# Designing a minibinder against a bacterial methyltransferase domain protein

The target is a bacterial protein annotated as containing a type 11 methyltransferase domain. The site addressed here consists of an exposed helix face, the neighboring strand and nearby loops. The binder is a miniprotein of 64 residues.

Target sequence: MPGHRDRPRQEDDTLSDEKFLPSSYGLETTEATLAHYEAWAGSYDVEIGEENRYAQPGRCTRALLASGVGPDARILDVGCGSGLSGVALARGGYALIDGCDLSPSMLVLAVETGAYRTLFEADLNQGIDVADATYDAATAVGVFSFGHIRADAIREVLRVVLPGGVVVVGLNDHFWDEGSMPAEFDAVEADGLATVTSRQHGEHLPAAGIEGWVVTLRKAGDAA

Starting binder: MKKKIYVKKKEELTEEEKEKLKVGEPVKLKNAPIFTFDGDDPEVIKLFKERLGDDYVLIIEEEE

All structures and binding outcomes here come from computational prediction, not from experiment.

In the starting model, binder strand 2 runs beside the target's strand, with backbone hydrogen bonds from I34 to target R117 and L119 and from T36 to target L119. Binder helix 2 lies across the target helix that spans P104 to E112. From binder strand 1, V7 meets target V111 and K2 forms a salt bridge with target D129.

Each mutant is made from the running best, initially the starting binder, and compared with it. Edits always refer to binder residues.

## Helix against helix

Mutant 1, R51M, ranks lower than the starting binder. R51, on helix 2, lays the hydrocarbon part of its side chain against target V108 and L109 and forms a salt bridge with target E112. Methionine is similarly flexible but uncharged, so losing the bridge is a plausible cost. The mutant has no reliably predicted placement on the target, and in such cases we can reason only from the old contacts.

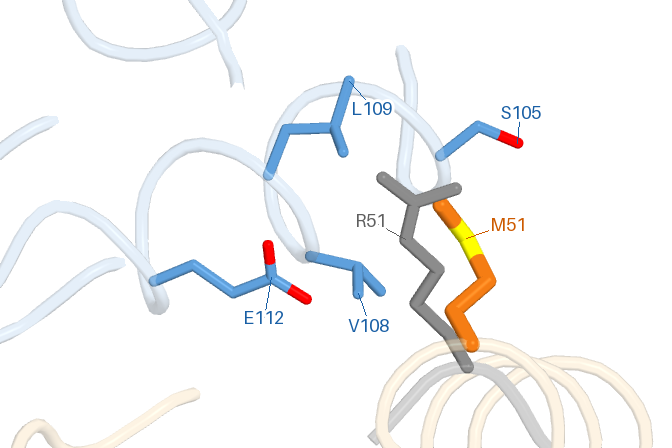
R51M near target V108, L109 and E112, with the old side chain in gray, the new one in orange and target residues in blue. Each close-up shows one of several predicted models, with close polar atoms joined by dashes; the discussion ignores those that don't recur across predictions.

Mutant 2 makes the edit L47Q, which is expected to hurt. One turn earlier on the same helix, L47 covers target P104 and V108. These nonpolar side chains offer a glutamine amide no hydrogen bonding partner, which may be why the model cannot settle on a bound arrangement.

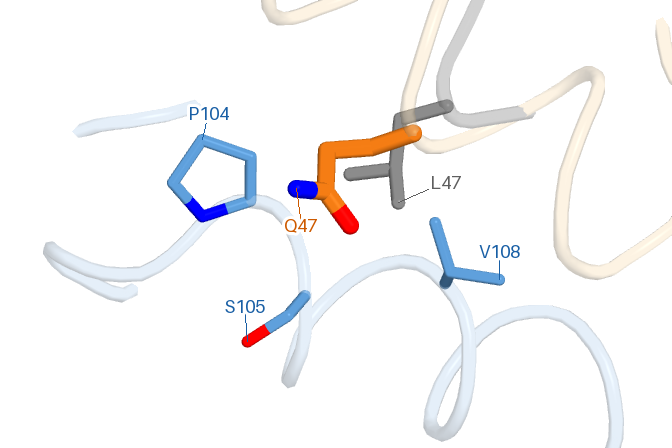
L47Q beside target P104, S105 and V108.

Mutant 3 combines V7Q, F37Y and L47A and is predicted to bind worse, with its position on the target uncertain. Glutamine puts a polar group where V7 meets target V111, and alanine shortens the side chain covering target P104 and V108. F37, on strand 2, only grazes target E121 to begin with. Lost nonpolar contact is a reasonable guess, but the edits cannot be judged separately.

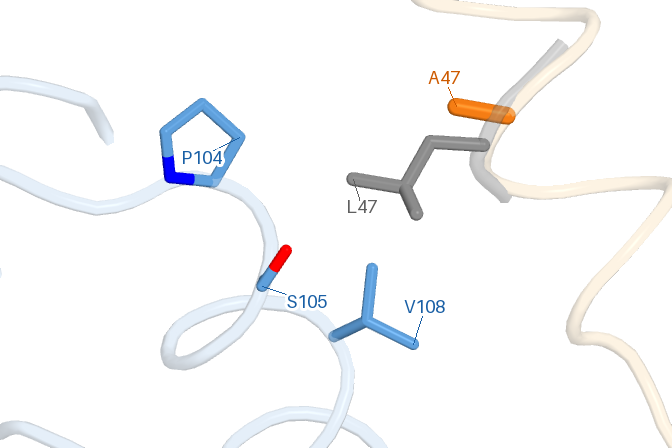
L47A near target P104, S105 and V108, with the mutant overlaid on the earlier pose.

L52D, in mutant 4, is predicted to be harmful. L52 on helix 2 rests against target V108 and E112. Aspartate would remove hydrophobic surface and bring a negative charge close to the glutamate. Either could account for the lack of a dependable docked structure.

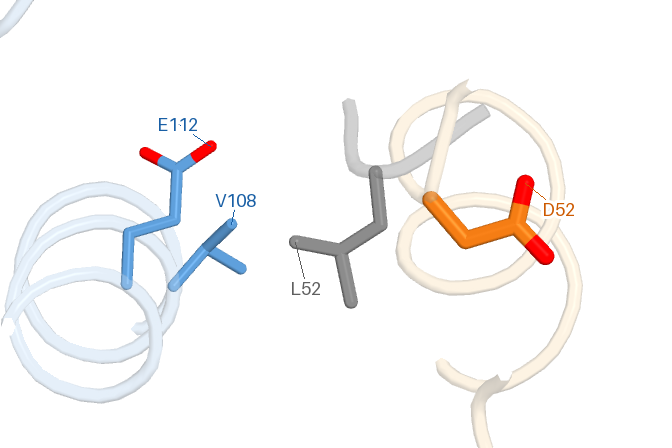
L52D near target V108 and E112, superimposed on the earlier pose.

## The binder's strands and the charged contacts

Mutant 5 carries I34T, F35Y and R51E, and it ranks lower. In the running best, I34 pairs with the target strand through its backbone, while F35 lies against target L107, L119, F120 and E121. The mutant yields no trustworthy complex. R51E is a natural suspect, since it replaces the positive partner of target E112 with a like charge, but this result gives no verdict on any single edit.

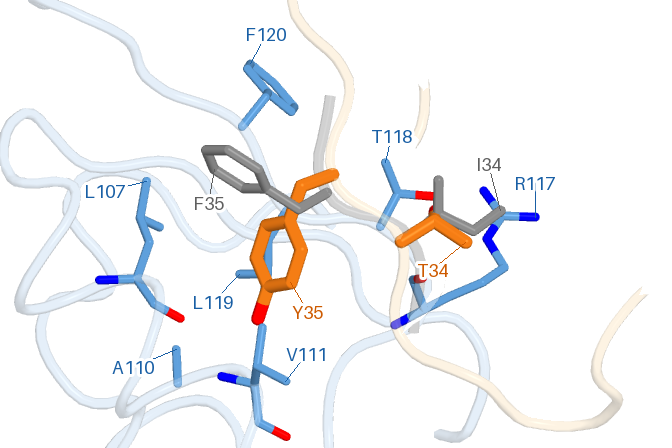
F35Y and I34T, overlaid on the earlier pose, near target L107, R117, T118, L119 and F120.

With K2Y, mutant 6 is predicted to bind worse. Tyrosine cannot replace the salt bridge from K2 to target D129, and the binder's placement becomes uncertain. The inference is that this charge pair matters even though it lies at the edge of the site.

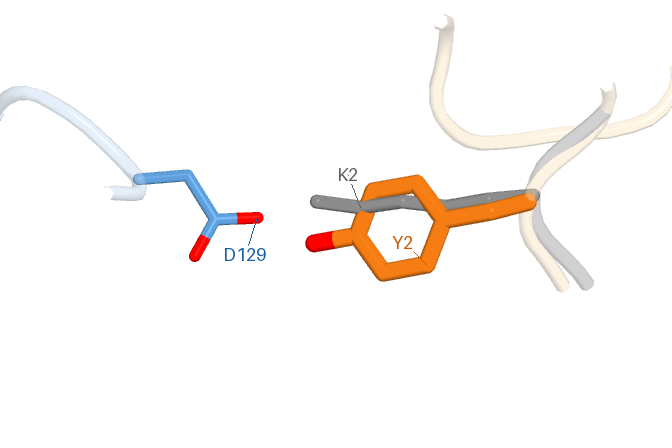
K2Y beside target D129, superimposed on the earlier pose.

Mutant 7 tests R51Y and ranks lower, again without a reliable complex. An aromatic ring could in principle cover target V108 and L109, but it brings no positive charge for target E112. Methionine shares that limitation, suggesting that nonpolar contact alone is insufficient at position 51.

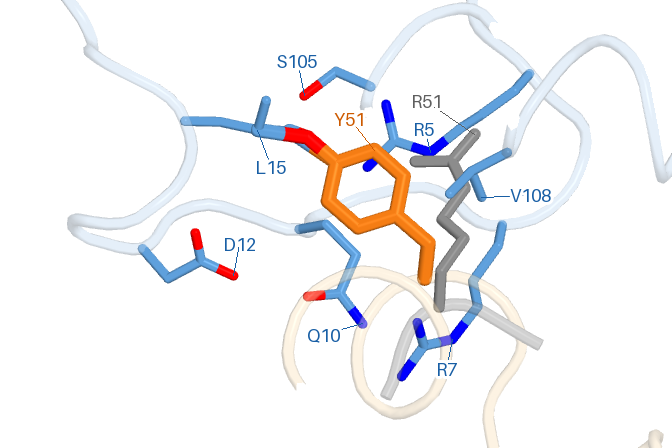
R51Y with target S105 and V108 and residues near the target's N-terminus, including R5 and R7.

The edit in mutant 8 is L52K, and it is expected to hurt. Lysine might seem a good partner for target E112, but the leucine it replaces also covers target V108, and no convincing bound structure emerges. With both charges faring poorly, position 52 appears to need hydrophobic character. The starting binder is still the running best.

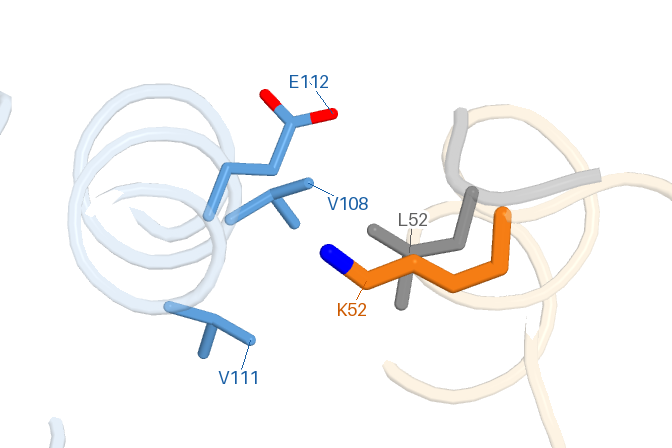
L52K near target V108, V111 and E112, overlaid on the earlier pose.

## Along the target's strand

Mutant 9, F35Y alone, is predicted to bind better and becomes the running best. The phenylalanine lies against target L107, L119, F120 and E121. Tyrosine keeps the contact with both leucines, gives up that with F120, and forms a hydrogen bond to E121. Its likely advantage is that it suits a mixed surface, offering a ring to the nonpolar part and a hydroxyl to the acidic rim. The same edit is present in mutant 5, a reminder that a combination can conceal a useful change.

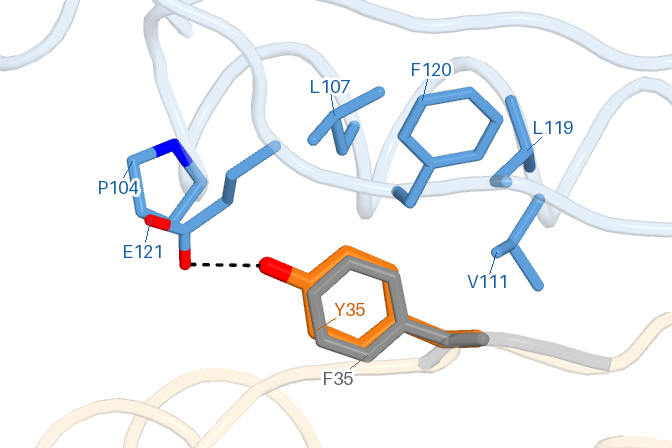
F35Y among target L107, L119, F120 and E121.

Mutant 10 adds I34F and ranks lower than the new running best. The backbone hydrogen bonds to target R117 and L119 persist, and the phenylalanine gains both side-chain contact and a backbone hydrogen bond with target T118. These contacts do not explain the decline. One possibility is that the beta-branched isoleucine better supports the binder's strand.

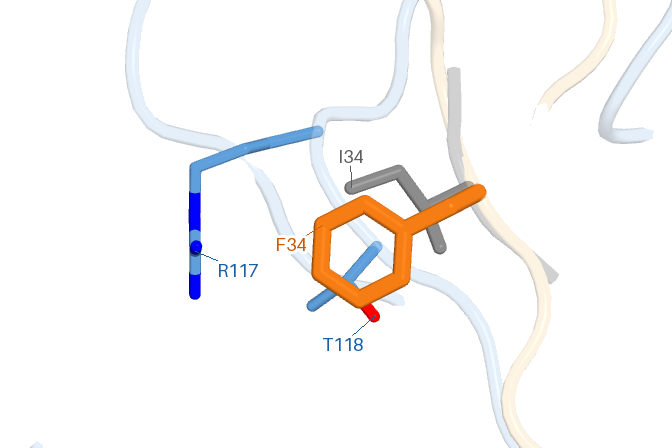
I34F beside target R117 and T118.

Together, P33R, Y35F and Y56M in mutant 11 are predicted to be harmful, and the docking is uncertain. P33 on strand 2 only brushes target Y116 and R117, so an arginine there would sit near another positive charge. Y56 on strand 3 makes slight contact with target E112. Y35F removes the hydroxyl that bonds to target E121 and undoes the previous gain, though the other edits may also contribute.

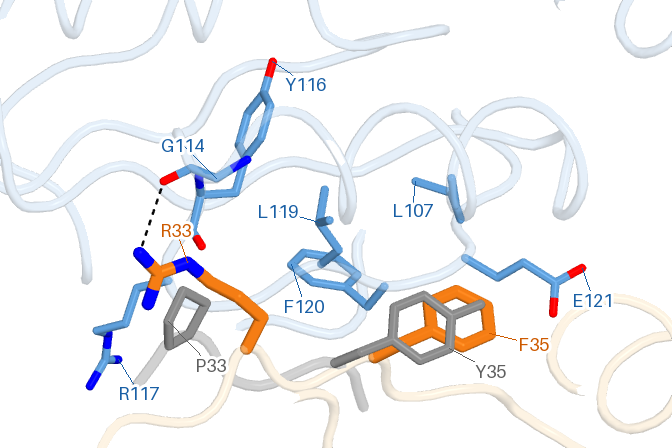
Y35F and P33R near target L107, Y116, R117, L119 and E121.

## The end of helix 2 and the surface around target V111

D54K is the edit in mutant 12, and it is expected to help. Position 54, at the end of helix 2, has no persistent contact with the target as either aspartate or lysine, so direct contacts offer no explanation. The charge reversal might favor the helix end or improve long-range attraction to an acidic target. K54 joins Y35 in the running best.

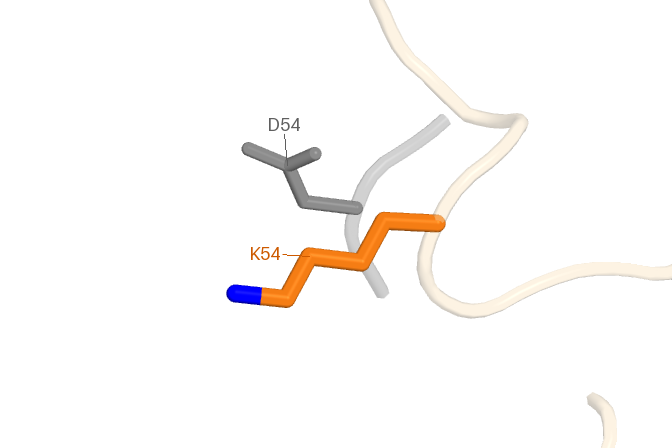
D54K, with no target residue near enough to be drawn.

Mutant 13, with L47E, L52F and Y56F, ranks far lower. Glutamate places a charge where L47 covers target P104 and V108. Phenylalanine demands more room where L52 meets target V108 and E112, and Y56 loses its hydroxyl at the fringe of the site. The binder can no longer be placed with confidence. A penalty from L47E would agree with L47Q, but its share is unknown.

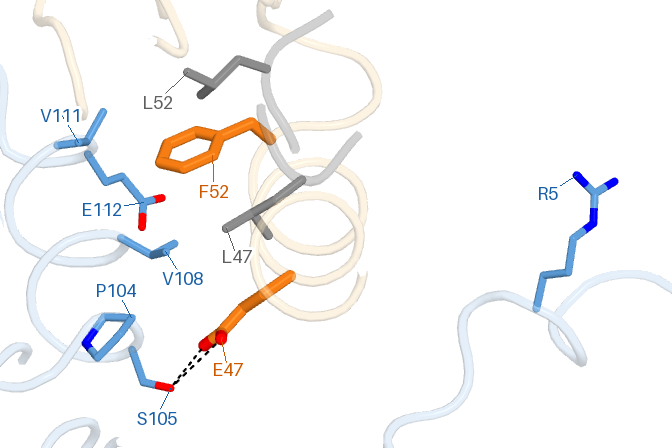
L52F and L47E near target P104, V108, V111 and E112.

Mutant 14 brings together K3L, V7L and P33V and is predicted to bind far better. Position 3 on strand 1 has no lasting target contact before or after. L7 keeps the contact that V7 makes with target V111, now with a longer side chain. V33 lightly touches target V111 and L119 as well as the Y116 and R117 that proline brushes.

The surroundings shift too: binder L52 and Y56 now lie against target V111, while binder F48 loses contact with it. A better hydrophobic enclosure of V111 is a plausible explanation, and valine may also suit a strand better than proline does. No edit can be credited individually, and all three enter the running best.

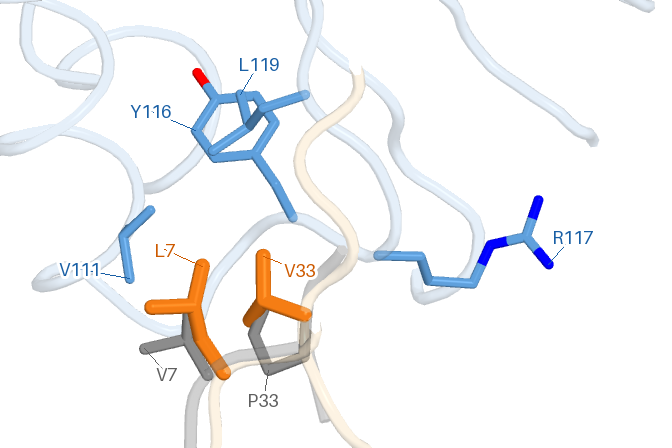
P33V and V7L near target V111, Y116, R117 and L119.

For mutant 15, the edits are F48K, R51V and Y56E, and predicted binding is much worse. In the running best, F48 and R51 cover target V108, R51 pairs with target E112, and Y56 rests on target V111. The edits put charges at nonpolar contacts and remove the salt bridge. Any of these could contribute to the loss of a well-defined complex.

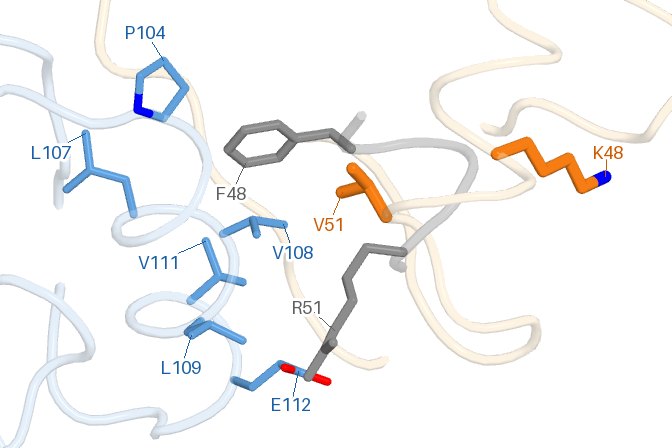
R51V and F48K near target V108, V111 and E112, superimposed on the earlier pose.

## Side chains on binder strands 1 and 2

Mutant 16, L7D, is expected to hurt greatly. L7 presses against target V111, whereas aspartate would have to shed water there with no compensating charge from the valine. No secure placement is found. This single edit supports a need for a nonpolar residue at position 7, though it does not show that leucine beats valine.

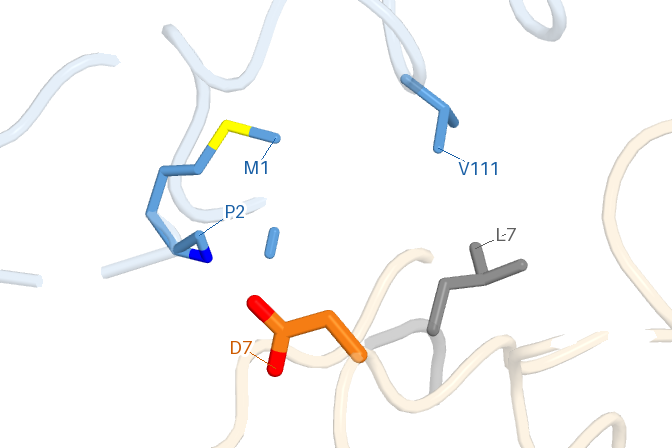
L7D with target V111 and the target's N-terminal M1 and P2.

Mutant 17 tries I34F on the present running best and ranks lower. The backbone bonds to target R117 and L119 survive, the ring leans on target T118, and binder L47 gains contact with target S105. As in mutant 10, the contacts leave the result unexplained, so added contact need not mean a better design.

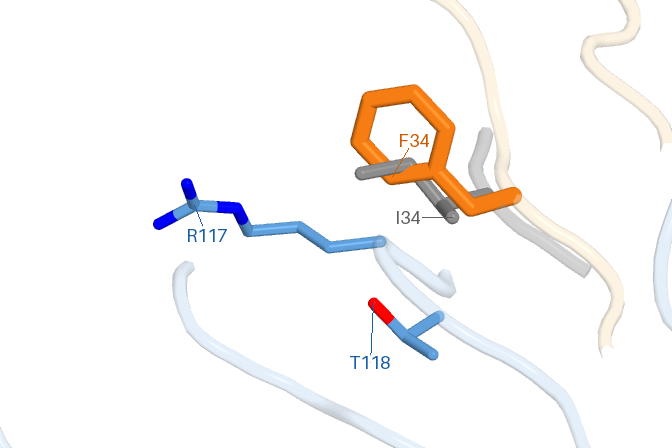
I34F next to target R117 and T118.

K2R, in mutant 18, is predicted to be harmless, ranking about level with the running best. Arginine preserves the salt bridge to target D129. Taken with K2Y, this suggests that the positive charge matters more than the side chain's exact shape. The running best keeps its lysine.

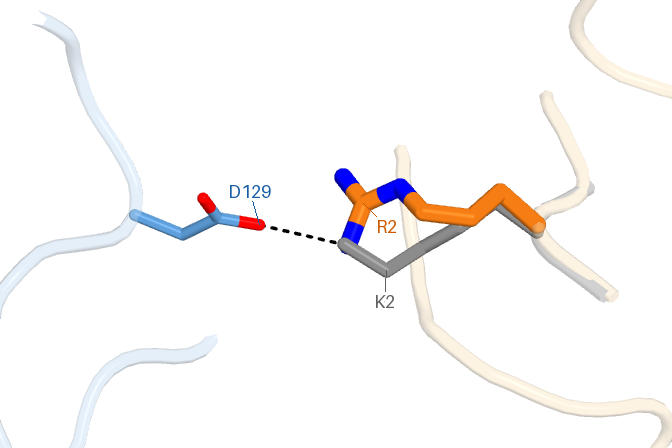
K2R beside target D129, with the old binder overlaid on the new pose.

## What the target favors

The best design overall is mutant 14, which differs from the start by K3L, V7L, P33V, F35Y and D54K. It ranks far higher than the starting binder, and its interface is predicted with confidence.

Final binder: MKLKIYLKKKEELTEEEKEKLKVGEPVKLKNAVIYTFDGDDPEVIKLFKERLGKDYVLIIEEEE

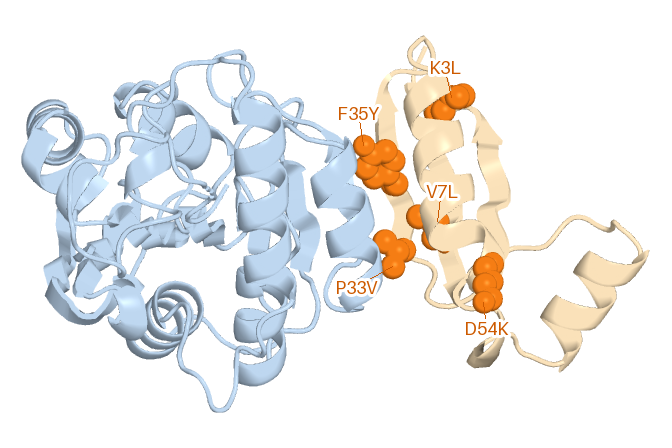
The final complex, with the target in pale blue, the binder in pale orange and the side chains changed from the start as orange spheres.

The predictions favor a binder that pairs with the target's strand and covers the adjacent helix with nonpolar side chains. Binder I34 and T36 supply the backbone pairing, with isoleucine preferred over phenylalanine at 34. Tyrosine suits position 35, where it covers target L107 and L119 and hydrogen bonds to target E121.

Along the target helix, binder V44 and L47 cover P104, binder F48, R51 and L52 cover V108, and binder L7, L52 and Y56 surround V111. At the edges, the predictions favor arginine at binder position 51 for target E112, and lysine or arginine at position 2 for target D129. K54 is favored without direct contact, while L3 and V33 are supported only in combination with L7.

The changes to avoid, on these predictions, are a charged residue at binder position 7 or 52, a polar one at 47, phenylalanine at 34, and loss of the positive charge at 2 or 51.